Client: The target is CD209 antigen-like protein E, from Ovalentaria: LLCPTHWRYFKTKCYFVSTVKKNWTESRRACISEGADLVIINNHEEQSFVHGMLHKDQNAWIGLTDSLTEGVWMWVDKTPVTKSYWLPGQPNNYRGQDCGEMVQTDSGGKWNDDGCFSQQLWICEK

The starting minibinder is: MEYLKLKNLEAWVEGDKVKIRFRGEEYTPRILNAMIGADLMAVDATEEELEEHEKFKEFVRRLQ

Co-folded model of the target and the binder:
Amino acid sequence: LLCPTHWRYFKTKCYFVSTVKKNWTESRRACISEGADLVIINNHEEQSFVHGMLHKDQNAWIGLTDSLTEGVWMWVDKTPVTKSYWLPGQPNNYRGQDCGEMVQTDSGGKWNDDGCFSQQLWICEK
Amino acid sequence: MEYLKLKNLEAWVEGDKVKIRFRGEEYTPRILNAMIGADLMAVDATEEELEEHEKFKEFVRRLQ
């Protein structure tokens, strides 16, 4: 089954990277409006694919937050994080940066915690 | 002290956080992020629970 125009197929799912920026909540709503949600990353293959969708200067929201219980990171489907790809030293235990994003590093894609009201590109999966 | 008691959801303020009991689970979002927390709690919610989540959102708006 093919993905919609501008969505990329990978391992039975379709993925989309936005071309405009929104805060985390509005980004999630944009995914939901397309019958999707923000991307959930459970393994290295998925991390590599999703990172590969971004240009080297692009960061993007993923479906990761600790907003429900501070310090406890979960995916948008309320499952806990298993395999993680945080930047070294992240997430730290301090306030205000409760949403997760894919960022670019010299060694590949990593996760960073950022303020949920910051405007970023986003990645949906369905 | 602000307090909300519904059939399936209970919430009250503790400092800069709101404590929530829902489906036998307890959560403590910061007030500024409680709307995001509400949206996560609504995953697979029944119609009755969605109505209660809307009341919780109104409760949070009064705190902000």

Consultant: Every structure and binding change we discuss comes from computation, and none is measured.

Client: The first candidate carries P29S and M35F. The binder's P29 rests against target L68, while M35 has no lasting contact. How does it compare with the starting design?

Consultant: It is predicted to bind better and becomes the baseline, the best design so far. S29 hydrogen-bonds to the backbone of target S67 and L68, and binder T28 gains backbone bonds to target T69 and E70. F35 stays clear of the target. Serine may fasten the binder's strand to this loop, though the two substitutions aren't separated.

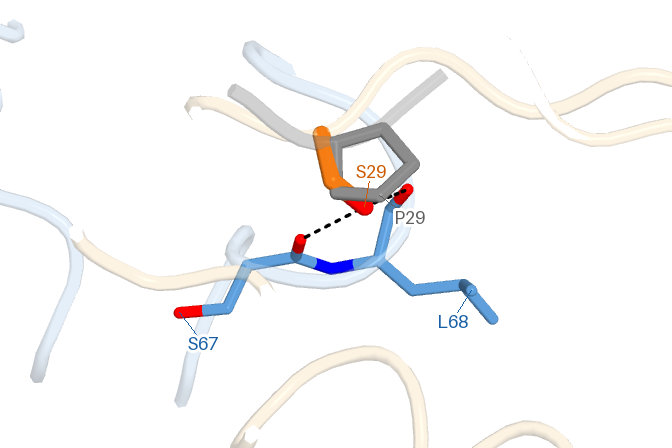
P29S beside target S67 and L68, with the old side chain gray, the new one orange and target residues blue. These views use one predicted model apiece and draw its polar contacts as dashes; the text counts only contacts that most of the models share.

Client: Suppose G37A is introduced in the binder's first helix, where the glycine only grazes target S67 and L68. What happens to binding?

Consultant: It would likely improve, so we keep A37. Its methyl group packs against target L68, plausibly filling a small gap, and alanine also suits a helix better than glycine. The gain comes despite binder S29 losing its bond to target L68.

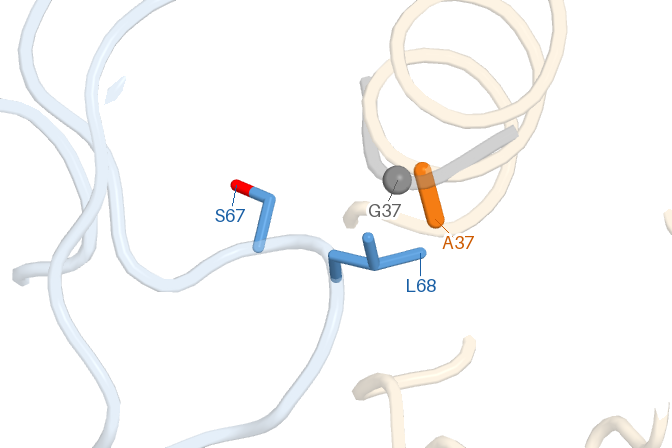
G37A with target S67 and L68.

Client: Binder T28 bonds to the backbone of target T69 and E70, R30 forms a salt bridge with target D98, and A37 touches target L68. Which direction does binding move with T28L, R30K and A37F?

Consultant: Sharply downward in the prediction, so the baseline stays. No reliable bound arrangement emerges, leaving no new contacts to read. Phenylalanine may be too large for alanine's space, but either strand substitution could also be responsible.

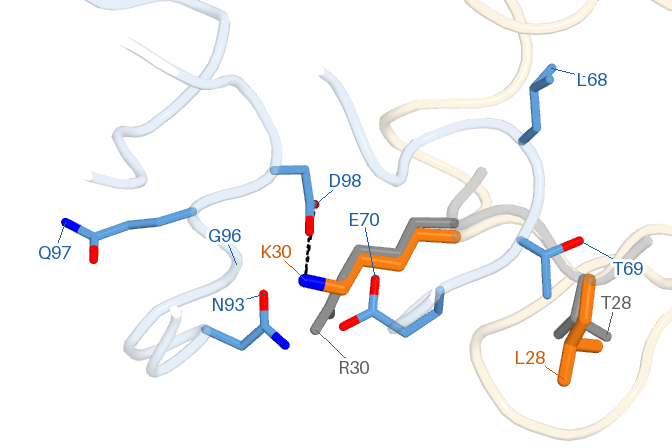
R30K and T28L near target L68, T69, E70 and D98.

Client: Binder I36 nestles against target W24, S67 and C116. Can you help me understand how I36W affects recognition?

Consultant: Predicted recognition suffers badly, and the binder can't be placed with confidence. We keep I36. This substitution comes alone, so the loss belongs to it, probably because tryptophan's large, rigid rings don't fit where isoleucine does.

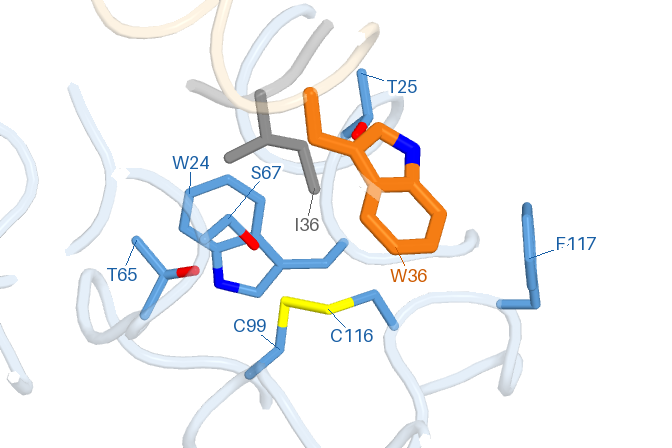
I36W among target W24, S67 and C116.

Client: Characterise the effect of D39E, M41L and H53L. Binder D39 brushes target R28, M41 leans on target L68, and H53 makes no stable contact.

Consultant: Favourable: modelled binding improves, and all three join the baseline. E39 forms a salt bridge with target R29, L41 keeps the contact with target L68, and L53 remains off the interface. Glutamate's extra reach could explain the gain, but the leucines may contribute too.

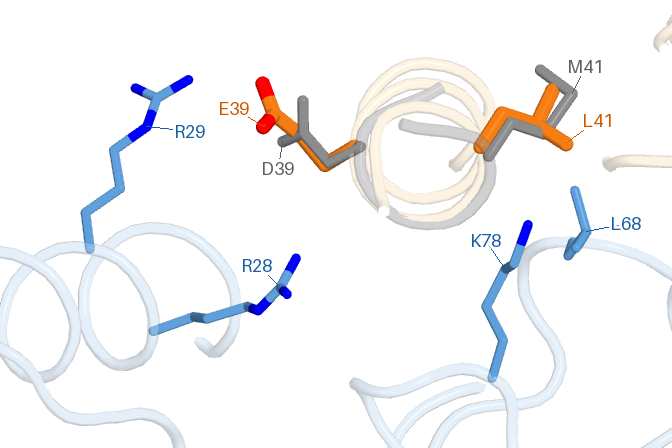
M41L and D39E with target R28, R29, L68 and K78.

Client: Binder L32 skims target F117, A37 meets target L68, and L40 lies against target L68, V76 and K78. Following L32Y, A37V and L40V, how does the candidate compare with the baseline?

Consultant: It is predicted to bind far worse, with no dependable model of the complex, and is dropped. Valine could crowd position 37 while falling short at position 40, and it is less comfortable in a helix than either original residue. The tyrosine's part is unknown.

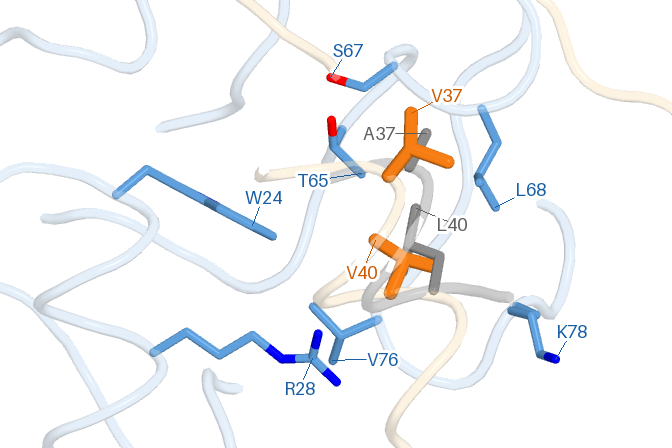
L40V and A37V near target S67, L68, V76 and K78.

Client: Suppose we introduce R30Q and I36L. In the baseline, R30 has salt bridges to target E70 and D98, and I36 contacts target W24, S67 and C116. What happens?

Consultant: Binding would probably weaken greatly, so neither is kept. Q30 still touches target E70 but has no charge for the salt bridges, while L36 keeps isoleucine's partners. That points toward the lost arginine, although leucine's different branching may also fit less well.

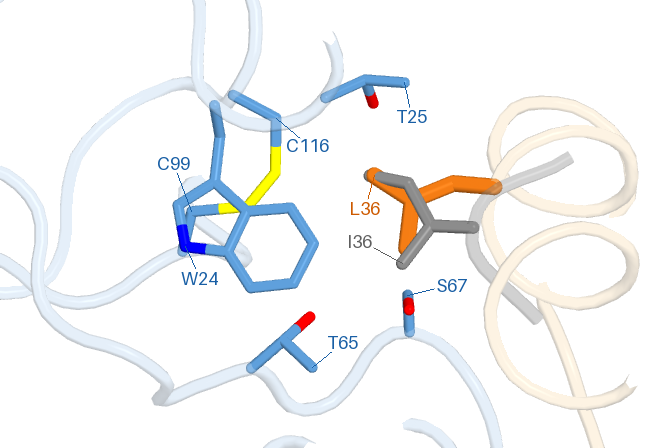
I36L among target W24, S67 and C116.

Client: Binder S29 hydrogen-bonds to the backbone of target S67, and E39 pairs with target R29. Which way does binding move with S29A and E39Q?

Consultant: Downward, by prediction, and the baseline holds. A29 makes only glancing contact with target S67 and L68, as does Q39 with target T25 and R28. Removing the hydroxyl and the charge costs both polar links, and either loss could account for the decline.

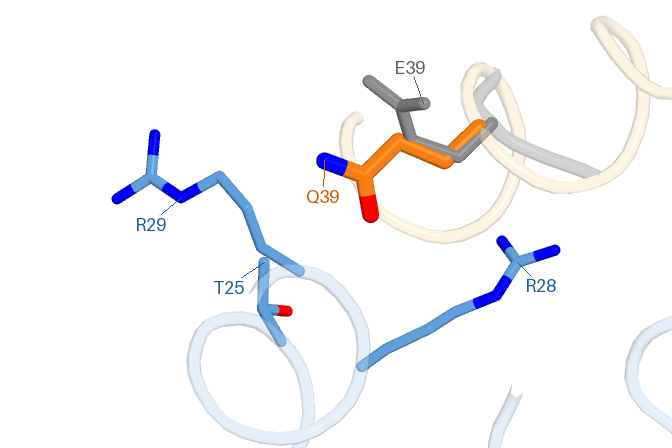
E39Q near target T25, R28 and R29.

Client: What about I36V with A37I? Binder I36 sits on target W24, S67 and C116, and A37 on target L68. How is recognition affected?

Consultant: It is expected to suffer severely, and no convincing complex forms, so both are discarded. Shifting bulk from position 36 to 37 may leave a hollow at one and a clash at the other. The two effects can't be disentangled here.

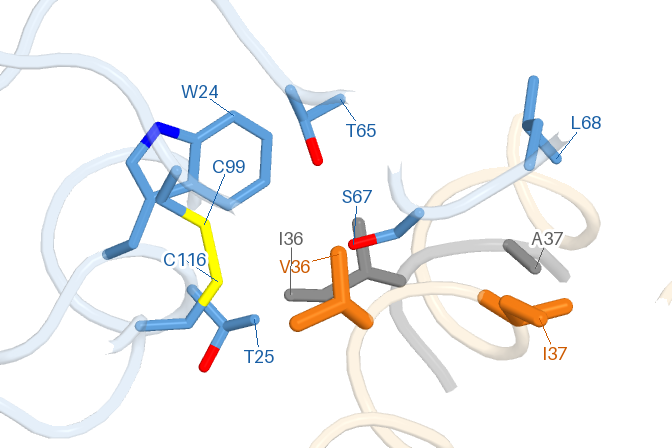
I36V and A37I with target W24, S67, L68 and C116.

Client: Characterise the effect of E26A, at a binder strand position that hardly reaches target T69.

Consultant: Neutral: predicted binding is about the same, and the baseline keeps E26. Alanine has the same faint contact with target T69, which suggests the glutamate does little for the interface.

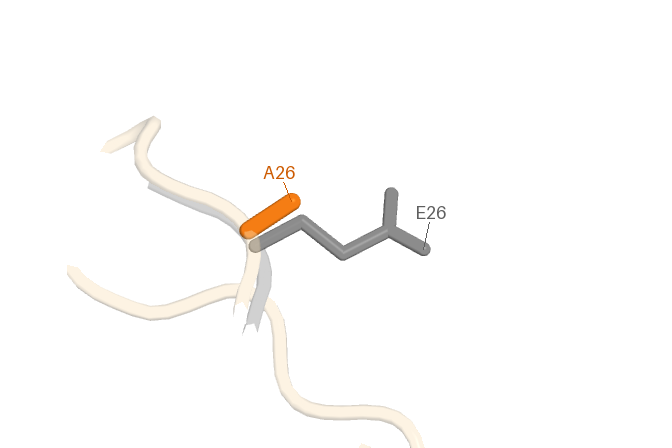
E26A, with no target residue near enough to be drawn.

Client: Binder I20, on a strand, has no regular contact with the target. Following I20F, how does binding compare with the baseline?

Consultant: It is worse in the prediction, so I20 stays. F20 just reaches target L68. Around target K78, binder L40 gains a backbone hydrogen bond and D44 a salt bridge, while V43 loses its packing. The ring may nudge the helix, but these contacts don't clearly explain the decline.

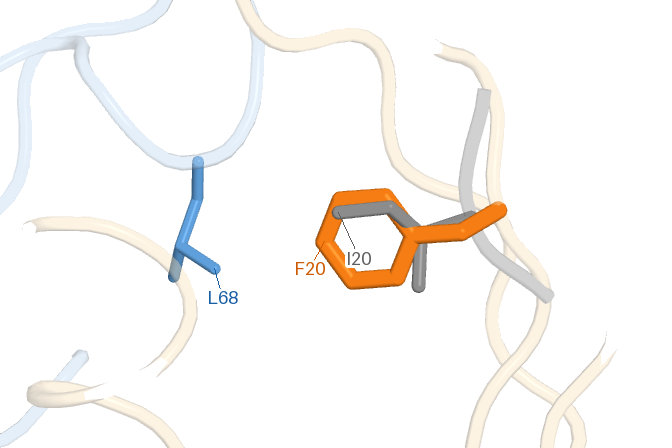
I20F beside target L68.

Client: Suppose E26I and E39D are introduced, with binder E26 grazing target T69 and E39 bridging to target R29. What happens to binding?

Consultant: Probably little change at all, and the baseline remains. I26 stays marginal, while D39 loses the salt bridge and only brushes target R28. Unless isoleucine is compensating, that bridge seems dispensable, which casts more suspicion on S29A in the earlier pairing with E39Q.

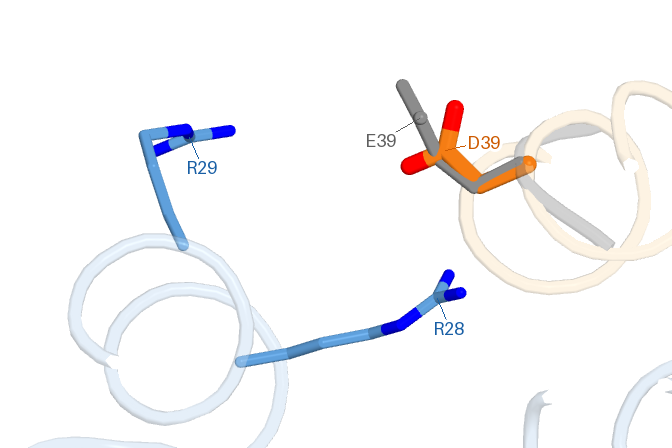
E39D near target R28 and R29.

Client: Binder A37 and L41 both press on target L68. Which direction does binding move with A37E and L41F?

Consultant: Steeply downward in the model, with no trustworthy placement, so we keep neither. Glutamate would put a charge against a greasy side chain, and phenylalanine adds bulk nearby. Every candidate enlarging A37 has fared very poorly, which suggests a tight space, though each carries other substitutions.

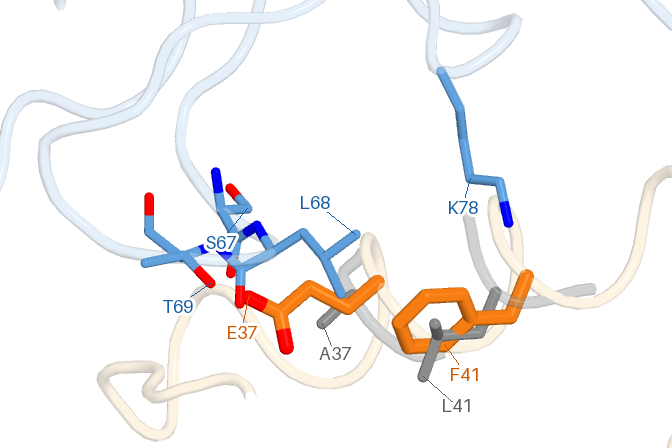
A37E and L41F, laid onto the baseline's pose, with target S67, L68, T69 and K78.

Client: Next come I20F, N33I and K57V. Binder loop residue N33 touches target S67 and hydrogen-bonds to target D98, while I20 and K57 have no persistent contacts. What does this do to recognition?

Consultant: Predicted recognition improves, making this the new baseline. I33 gives up the hydrogen bond but packs against target S67, D98, C116 and F117, and binder F35 now meets target T25. F20 grazes target L68, and V57 stays away. Since I20F alone is unfavourable, the wider nonpolar contact of I33 is the likeliest explanation, though it isn't isolated.

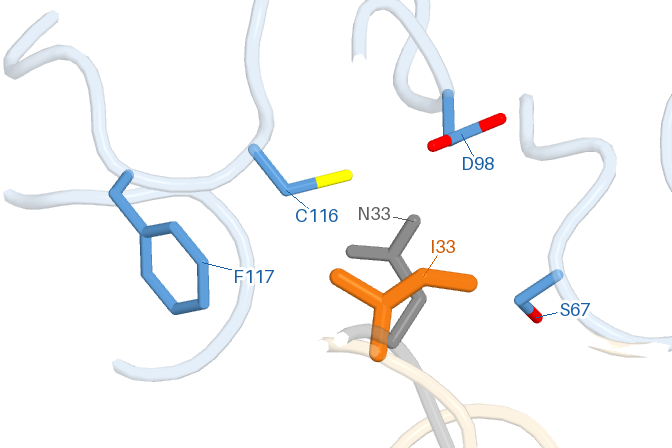
N33I among target S67, D98, C116 and F117.

Client: Characterise the effect of V43D and E52D. Binder V43 lightly touches target R28 and K78, and E52 sits off the interface.

Consultant: Favourable: computed binding improves, and both enter the baseline. D43 forms a salt bridge with target R28, while D52 makes no steady contact. The new charge pair plausibly outweighs both D43's closeness to the like-charged target D37 and the loss of binder R30's bridge to target E70. An indirect contribution from E52D remains possible.

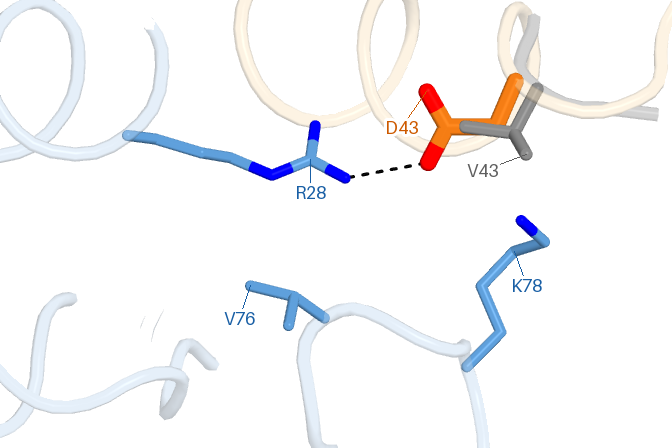
V43D with target R28, V76 and K78.

Client: Binder F35 now lies against target T25 and F117, and E39 pairs with target R29. Following F35M and E39D, how does the candidate compare?

Consultant: It is predicted to bind much worse than the baseline and is set aside. M35 has no lasting contact, and D39 merely skims target T25 and R28. Because E39D appears tolerated alongside E26I, losing the aromatic ring is the stronger suspect, although the surrounding design has changed since then.

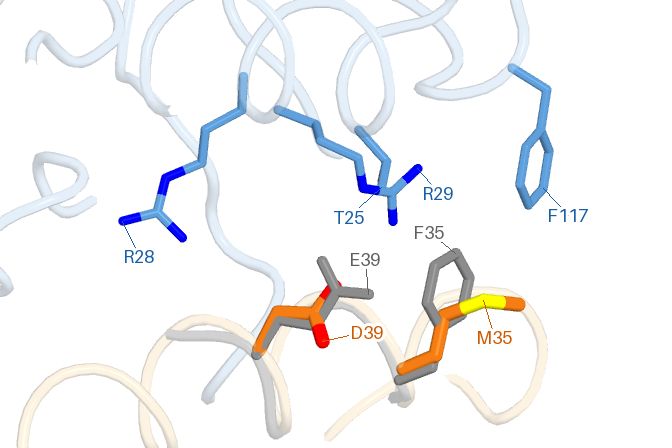
E39D and F35M near target T25, R28, R29 and F117.

Client: Suppose F20L, I33N and E39D are introduced. Binder F20 grazes target L68, I33 rests on target S67, D98 and F117, and E39 bridges to target R29. What happens?

Consultant: Binding would probably weaken, so the baseline stands. L20 loses touch with the target, and D39 keeps the salt bridge this time. N33 regains its hydrogen bond to target D98 but no longer packs on target S67 or F117. That fits a preference for nonpolar packing at position 33, without proving it.

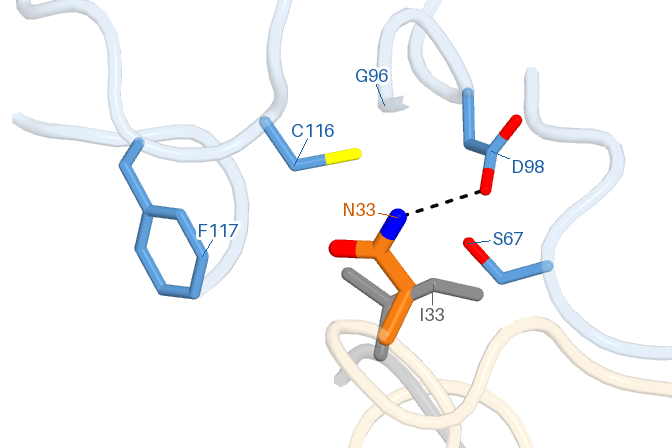
I33N with target S67, D98, C116 and F117.

Client: Which design is best overall?

Consultant: The candidate that adds V43D and E52D, whose modelled interface is confident and whose predicted binding is far better than the start's. It also carries I20F, P29S, N33I, M35F, G37A, D39E, M41L, H53L and K57V: MEYLKLKNLEAWVEGDKVKFRFRGEEYTSRILIAFIAAELLADDATEEELEDLEKFVEFVRRLQ

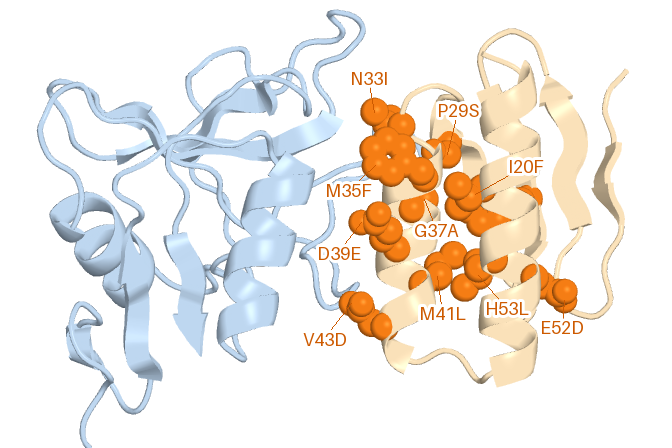
The final complex, with the target pale blue, the binder pale orange and side chains that differ from the start as orange spheres.

Client: So what does this target want from a binder?

Consultant: The predictions favour a strand and a helix gathered around target L68. On the strand, binder T28 pairs with the target's backbone from L68 to E70, S29 offers a hydroxyl to the backbone of target S67, and R30 supplies a positive charge for target D98.

They also favour closely fitted nonpolar side chains: isoleucine at binder position 33 and phenylalanine at 35 against target F117, isoleucine at 36 against target W24 and C116, and alanine at 37 with leucines at 40 and 41 against target L68. Acidic residues suit the helix where it faces the target's arginines, with D43 meeting target R28 and, less decisively, E39 meeting target R29. Binder position 26 seems permissive.

The predictions argue against tryptophan at 36 and, less firmly because those substitutions come in groups, against anything larger than alanine at 37 or giving up S29's hydroxyl, R30's charge or F35's ring.